# Fitting a nanobody to the helix and strand edge of an eL8/eL30-family protein

An exposed β-strand offers a binder backbone hydrogen bonds, but water already satisfies those groups, and displacing it has a cost. At this site the strand lies beside a helix and a connecting loop, where nonpolar side chains mingle with lysines and glutamates. The problem is to cover the nonpolar surface without stranding a charge or a hydrogen-bonding group.

The target is a ribosomal protein eL8/eL30/eS12/Gadd45 domain-containing protein from the TACK group of archaea. All structures and binding effects described here come from computation, and none has been measured.

Target sequence: MSVVKKIEDVLPVISRTGKIVFGRNNVLWALKYEPNKIKLILLSKNTPPGLEEEISKILSRKELPIKVLKSRKSNLELGSLCRRPHSVSVVAIYDFGSAPLDEEVLNV

Starting nanobody: QVQLVESGGGLVQPRGSLRLSCAASGFTELLIGMSWYRQAPGKEREMVSTIEYYDGETNYSDSVKGRFTISRDNAKNTVYLHMNSLKPEDTAVYYCNAKLSPENPWGQGTQVTVSS

This is the structural model for those sequences.
């Protein structure tokens, strides 16, 4: 099972017991000003190309060792997994909480 | 698993042309950029060309400027190296390198030989 699938499966637990930041403006702010708090970024399958370009620019210019994964879930599905009533195109995970993930996934 | 598959190498006469391809697959990470490197016998691996995906910026080593062009296919996760005006000193194994933050995996290489 892929790393993305494992994270998707437990994203509701991460959202409830851990710490996430979601949405374009919040995640770009986090990348710019507190990137050391970010463990992983997850993008919806229909993330706008402009957002991908902005993330790529920050990662490249700051040489940030942050893994950015592309989900097969739409922004509506990702929003549901984050237990939100709206779409979510991007999620930054700060803390996995009590999500049942093996050590390999957590060492991202 | 990440796979980078180079192709298009071969034997070519001086002043000839080749097009190398590198197809990237088996990853879920955001692809930030791609690069070509080469290694001739007895020499260290050296950068040939890079392309940054966020703005399309390209860079070239001085030894290939004006002769080589890097490009990408928007739909296929594939980068190309268009090599023109080839010289015997271009003989090397050419390697593709991907930026998948934080990892930068390599391809297996493709041999380019320019006859003298």

Residues are numbered sequentially along each chain, with no antibody numbering scheme. The nanobody's CDR1 loop pairs with the target's strand at Val68 and Lys70, CDR2 lies against the helix from Glu52 to Arg61, and CDR3 meets the loop from Leu64 to Lys67. Mutations are always in the binder. Each mutant is built on the running best, initially the starting nanobody, and is carried forward only if predicted to improve on it.

## The target's loop and strand edge

The first mutant has glycine in place of Pro102, which rests against the target's Pro65 and Lys67. Versus the running best, it is predicted to bind worse. Glycine only grazes Lys67, and the binder's Ser101 loses its hydrogen bond to the target's Ile66. Removing the ring probably costs both nonpolar contact and loop rigidity.

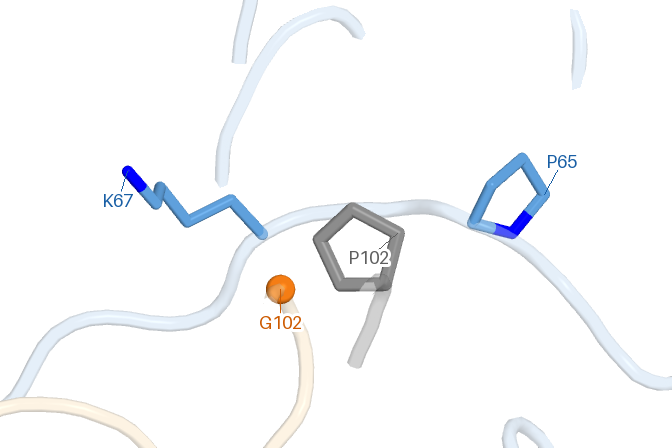
Glycine in place of Pro102 near the target's Pro65 and Lys67, with the old side chain gray, the new residue orange and target residues blue. In every panel, a dashed line is a polar contact in that particular model; only those that persist from model to model count as bonds in the text.

Next comes valine in place of Leu30, which touches the target's Leu43, Glu52 and Val68 and makes a backbone hydrogen bond to Val68. In the model, this seems to diminish affinity sharply. No reliable bound structure emerges. Valine is one carbon smaller and may not reach far enough between helix and strand.

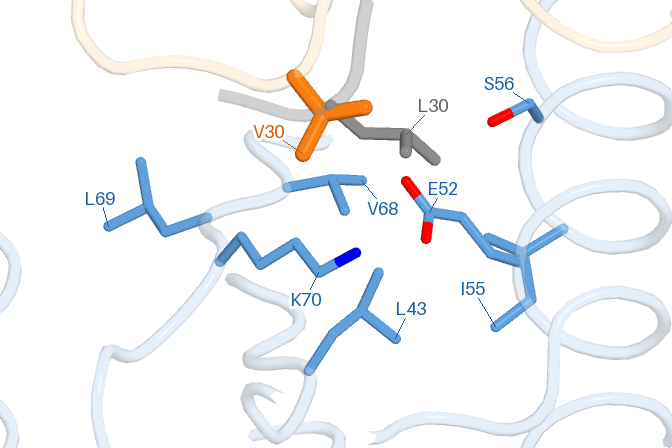
Valine in place of Leu30, with the target's Leu43, Glu52, Ile55 and Val68.

Leucine in place of Pro102 changes the contact with the target's Pro65 and Lys67 another way. Grafting it onto the running best is predicted to loosen its grip considerably. The docking becomes uncertain, which suggests that nonpolar bulk alone is not enough here.

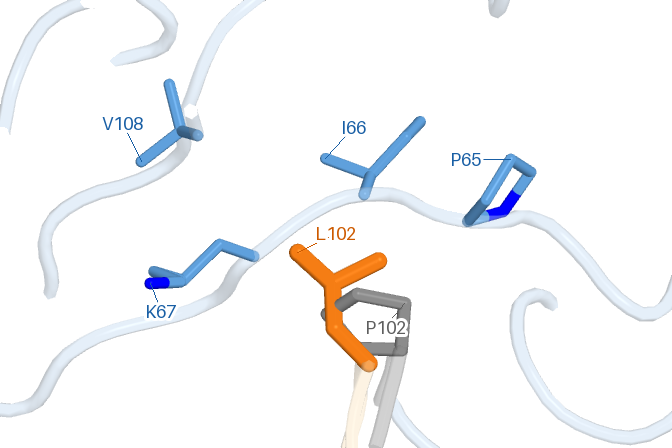
Leucine in place of Pro102, beside the target's Pro65, Ile66 and Lys67.

## The helix face and the CDR3 contact

Aspartate in place of Tyr54 removes a ring lying across the target's Glu53, Ser56 and Lys57. As a variant of the running best, this is expected to be a far weaker binder, and it has no dependable pose. Aspartate probably covers too little of the helix, and Glu53 may repel it.

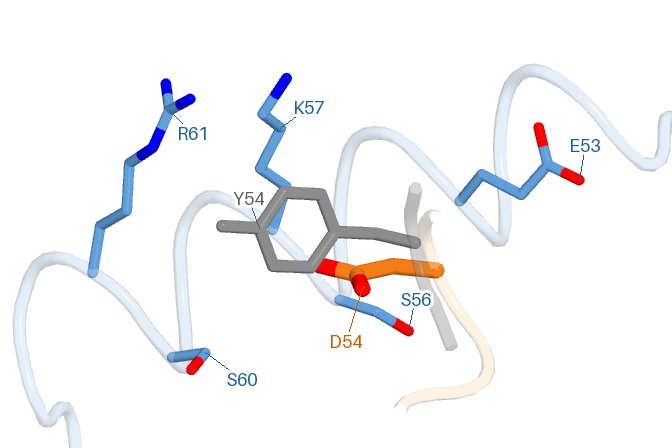
Aspartate in place of Tyr54, facing the target's Glu53, Ser56 and Lys57.

Another mutant has aspartate in place of Ser101, which hydrogen-bonds to the backbone of the target's Leu64 and Ile66. Versus the running best, it is computed to bind much worse. Its placement is unresolved, but a carboxylate cannot donate hydrogen bonds as a hydroxyl does, and backbone oxygens would likely repel it.

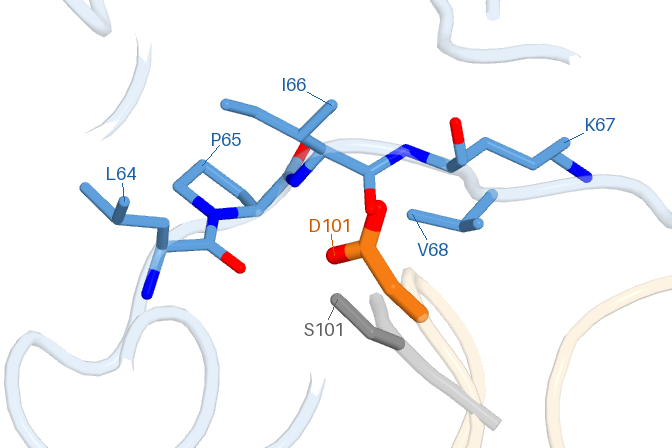
Aspartate in place of Ser101, laid onto the earlier pose by the target's Leu64 and Ile66.

Glutamine in place of Leu30 is paired with valine in place of Ser101, altering contacts with the target's Leu43, Glu52 and Val68 and with its loop backbone. Together they seem to diminish predicted affinity severely, leaving no convincing complex. Either a polar amide in a nonpolar recess or the missing hydroxyl could be responsible.

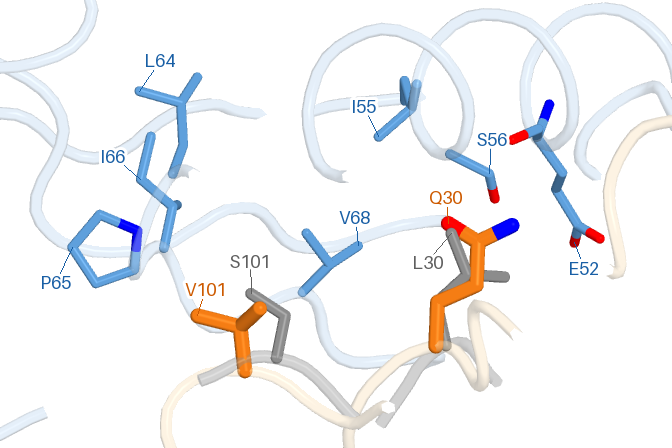
Glutamine in place of Leu30 and valine in place of Ser101, laid onto the earlier pose near the target's Ile55, Ile66 and Val68.

Lysine in place of Ser101 brings a long cation to the position bonded to the target's Leu64 and Ile66. Grafted onto the running best, it loosens the modelled grip. Lysine merely brushes the loop and the target's Leu59, without serine's hydrogen bonds, and the binder's Glu29 loses its salt bridge to Lys67. The space appears to suit a short side chain.

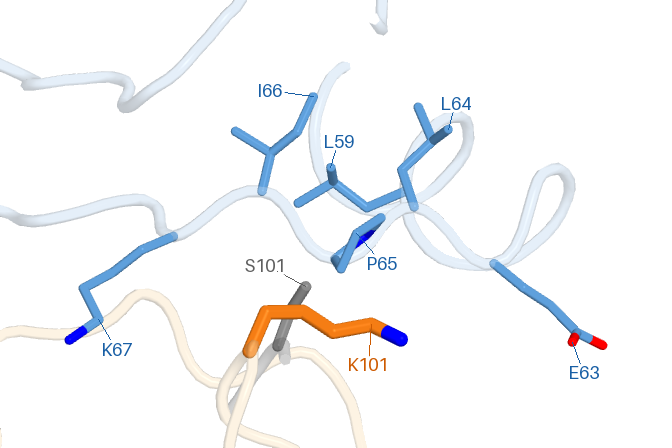
Lysine in place of Ser101, near the target's Leu59, Glu63, Leu64, Ile66 and Lys67.

Asparagine in place of Tyr54 offers the target's Glu53, Ser56 and Lys57 a neutral amide instead of a ring. This variant is predicted to be a much weaker binder and cannot be placed with confidence. Since neutral asparagine fares badly too, loss of the ring is a likelier explanation than aspartate's charge.

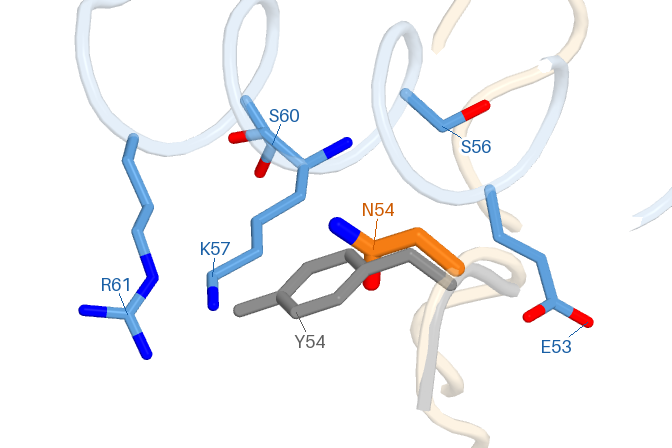
Asparagine in place of Tyr54, laid onto the earlier pose by the target's Glu53, Ser56 and Lys57.

Isoleucine in place of Pro102 again alters the residue touching the target's Pro65 and Lys67. Versus the running best, it is predicted to bind better, and it is carried forward. Isoleucine keeps both contacts and adds Ile66, although the binder's Glu29 loses its salt bridge. Given leucine's result, shape probably matters: branching at the β-carbon puts bulk close to the backbone, as proline's ring does.

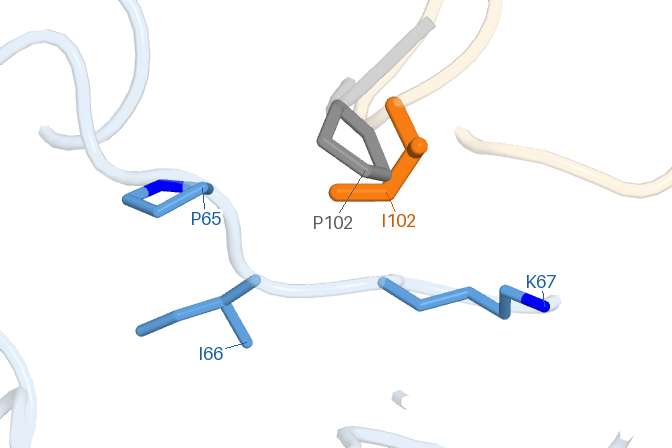
Isoleucine in place of Pro102, against the target's Pro65, Ile66 and Lys67.

## Between helix and strand

The next mutant has leucine in place of Ile32, which sits on the target's Ser56, Leu59 and Ser60, and glutamine in place of the binder's Glu52, which hydrogen-bonds to Ser60. In the calculation, the pair seems to diminish affinity greatly, and no trustworthy pose remains. Altered branching or a weaker hydrogen-bond acceptor might explain this, but the two cannot be separated.

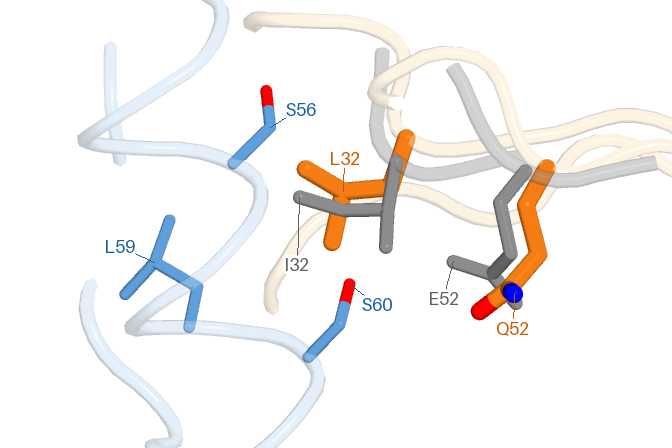
Leucine in place of Ile32 and glutamine in place of the binder's Glu52, with the target's Ser56, Leu59 and Ser60.

Isoleucine in place of Leu30 comes with glutamate in place of Met34. Leu30 now touches the target's Glu52, Ile55, Ser56 and Val68, while Met34 has no steady contact. Grafting both onto the running best improves its predicted grip, so both are kept. Ile30 preserves those contacts and the backbone bond, and also reaches Leu59 and Lys70; Glu34 stays clear of the target. Fuller packing is a plausible cause, though neither mutation is tested alone.

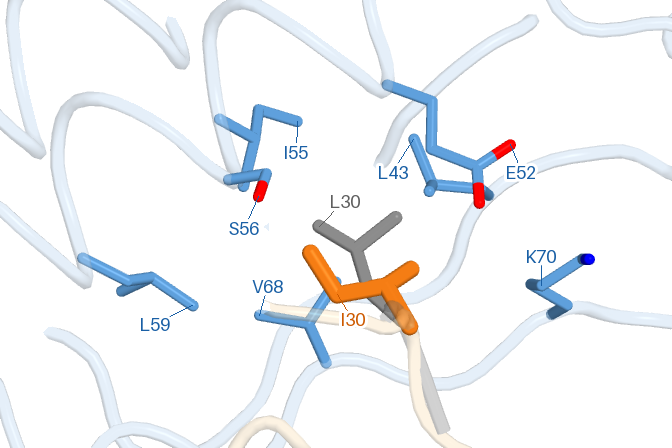
Isoleucine in place of Leu30, among the target's Glu52, Ile55, Ser56, Leu59, Val68 and Lys70.

Threonine in place of Ile32 accompanies phenylalanine in place of Tyr53. The old residues touch the target's Ser56, Leu59 and Ser60, and its Glu53, respectively. This variant is computed to be a far weaker binder, with no settled position on the target. Threonine may cover Leu59 poorly, or the tyrosine hydroxyl may matter.

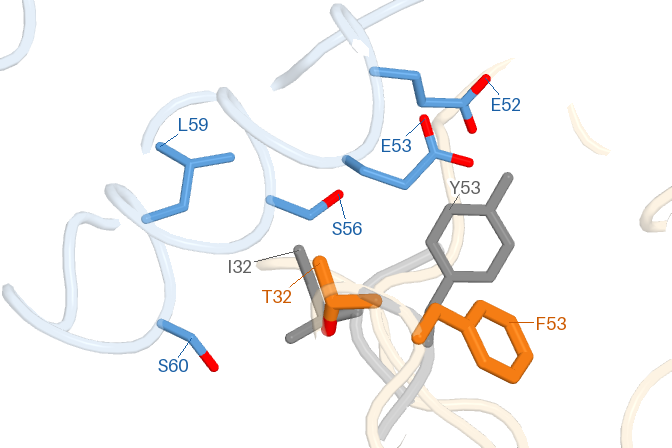
Threonine in place of Ile32 and phenylalanine in place of Tyr53, near the target's Glu53, Ser56, Leu59 and Ser60.

Proline in place of Ile30 changes the residue wedged between helix and strand and backbone-bonded to the target's Val68. Versus the running best, it is expected to bind far worse, and no credible complex forms. Proline has no backbone NH and little reach, so it probably disrupts both strand pairing and packing.

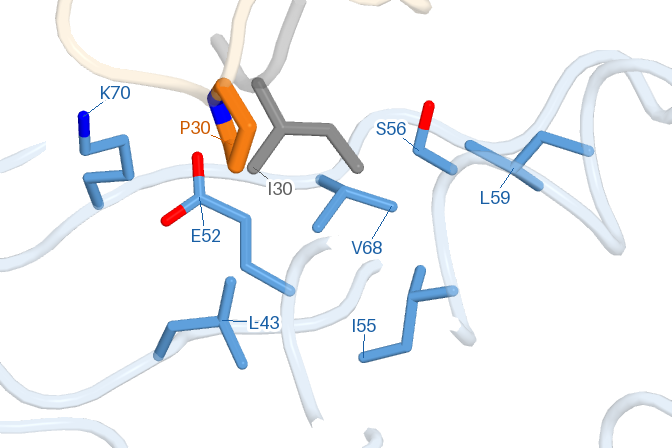
Proline in place of Ile30, laid onto the earlier pose by the target's Ile55, Val68 and Lys70.

## Around the rim of the site

Glycine in place of Ser101 is combined with valine in place of Ile102. Ser101 now touches the target's Lys67 and bonds to the Val68 backbone, while Ile102 covers Pro65, Ile66 and Lys67. The combination seems to diminish modelled affinity. Valine retains isoleucine's partners, but glycine makes only glancing contact, and Ile30 slips from the target's Glu52 and Ile55. A new salt bridge from the binder's Asp55 to the target's Lys57 apparently does not compensate. The lost hydroxyl is a suspect, though valine may contribute.

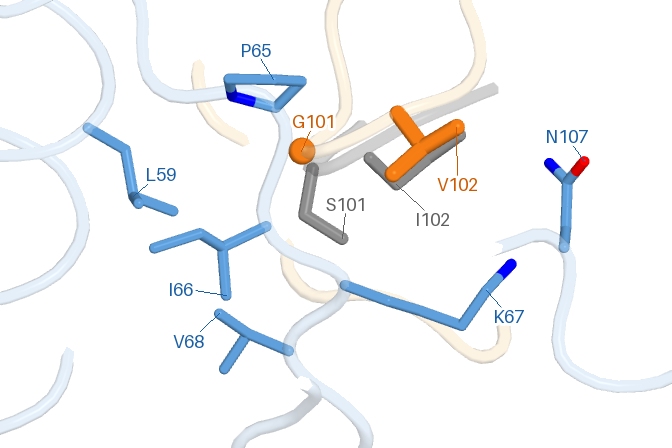
Glycine in place of Ser101 and valine in place of Ile102, beside the target's Pro65, Ile66, Lys67 and Val68.

Serine in place of Glu29, which leans on the target's Lys67, is joined by aspartate in place of Tyr54, which covers Glu53, Ser56 and Lys57 and now hydrogen-bonds to Arg61. Grafting these onto the running best is predicted to loosen its grip drastically, leaving the pose in doubt. Aspartate alone had a similar effect earlier, so little can be inferred about serine.

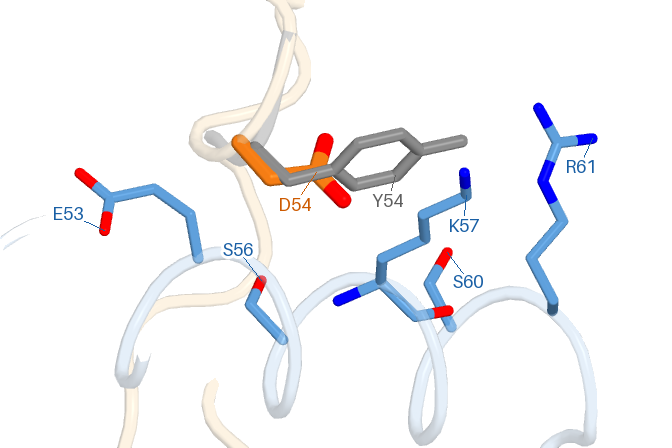
Aspartate in place of Tyr54, laid onto the earlier pose near the target's Glu53, Lys57 and Arg61.

Methionine in place of Ile32 and leucine in place of Ile102 alter the contacts with the target's Ser56, Leu59 and Ser60 and with Pro65, Ile66 and Lys67. This variant is predicted to be a much weaker binder. Methionine keeps the same partners, but leucine misses Ile66, and hydrogen bonds from the binder's Leu31 to Ser56 and its Glu52 to Ser60 disappear. Either change in shape could unsettle the fit, and leucine at 102 has already fared poorly alone.

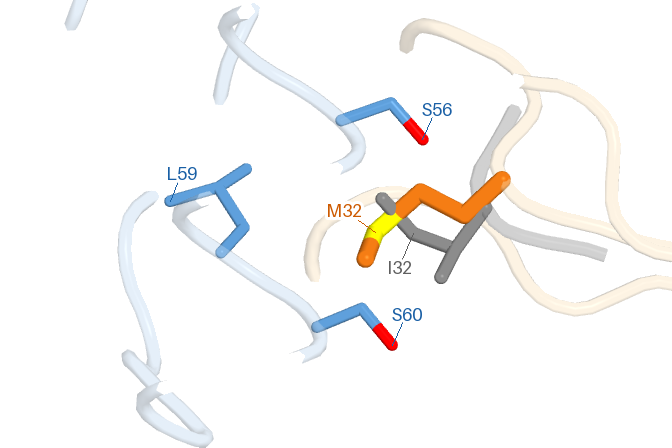
Methionine in place of Ile32, against the target's Ser56, Leu59 and Ser60.

Serine in place of the binder's Glu57 changes a CDR2 residue with no steady target contact. Versus the running best, it is predicted to bind better, and it is retained. Serine makes no steady contact either, while Ile30 loses touch with the target's Leu59 and Tyr54 with Ser56. The contacts do not explain the gain.

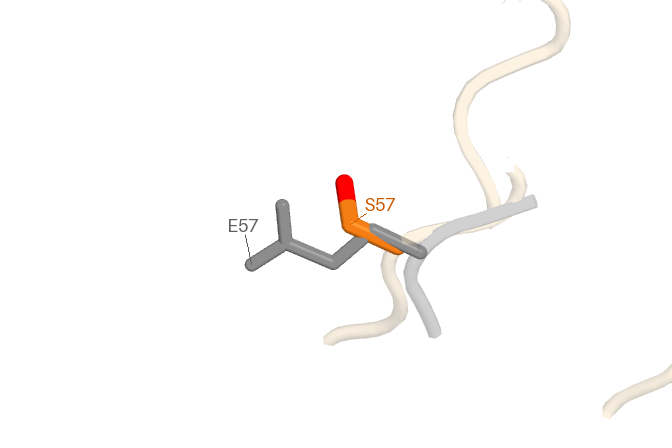
Serine in place of the binder's Glu57, with no target residue close enough to draw.

## What the target asks of a binder

That last mutant is the best overall, combining Ile30, Glu34, Ser57 and Ile102. It is predicted to bind far better than the starting nanobody, and its interface is modelled with confidence.

Final nanobody: QVQLVESGGGLVQPRGSLRLSCAASGFTEILIGESWYRQAPGKEREMVSTIEYYDGSTNYSDSVKGRFTISRDNAKNTVYLHMNSLKPEDTAVYYCNAKLSIENPWGQGTQVTVSS

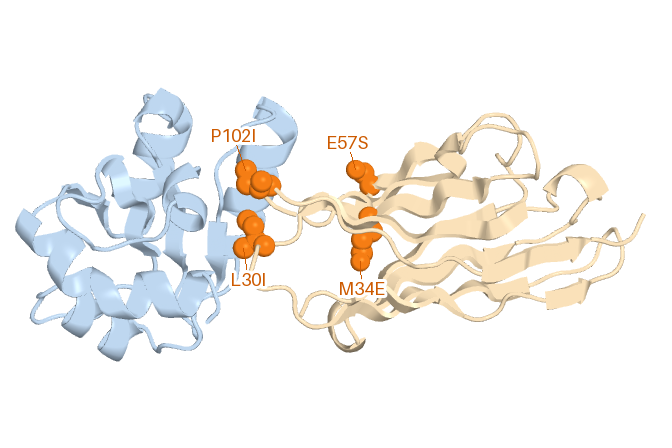
The final complex, with the target pale blue, the binder pale orange and side chains that differ from the start as orange spheres.

The predictions favor a CDR1 that pairs its backbone with the target's strand, binder Thr28 to Lys70 and Ile30 to Val68. Position 30 needs a nonpolar side chain long enough to fill the gap between strand and helix, with isoleucine in the best design. Along the helix, they favor the tyrosine ring at 54. Ile32, Glu52 and Tyr53 of the binder are also worth keeping, although they are changed only in pairs. Against the target's loop, they favor a small hydroxyl at 101 to bond with the backbone and isoleucine at 102 to cover Pro65 through Lys67.

The changes to avoid are valine or proline at 30, small polar residues at 54, charges at 101, and glycine or leucine at 102. Close-fitting shapes and backbone hydrogen bonds appear to count for more in these models than salt bridges, of which the final interface has none.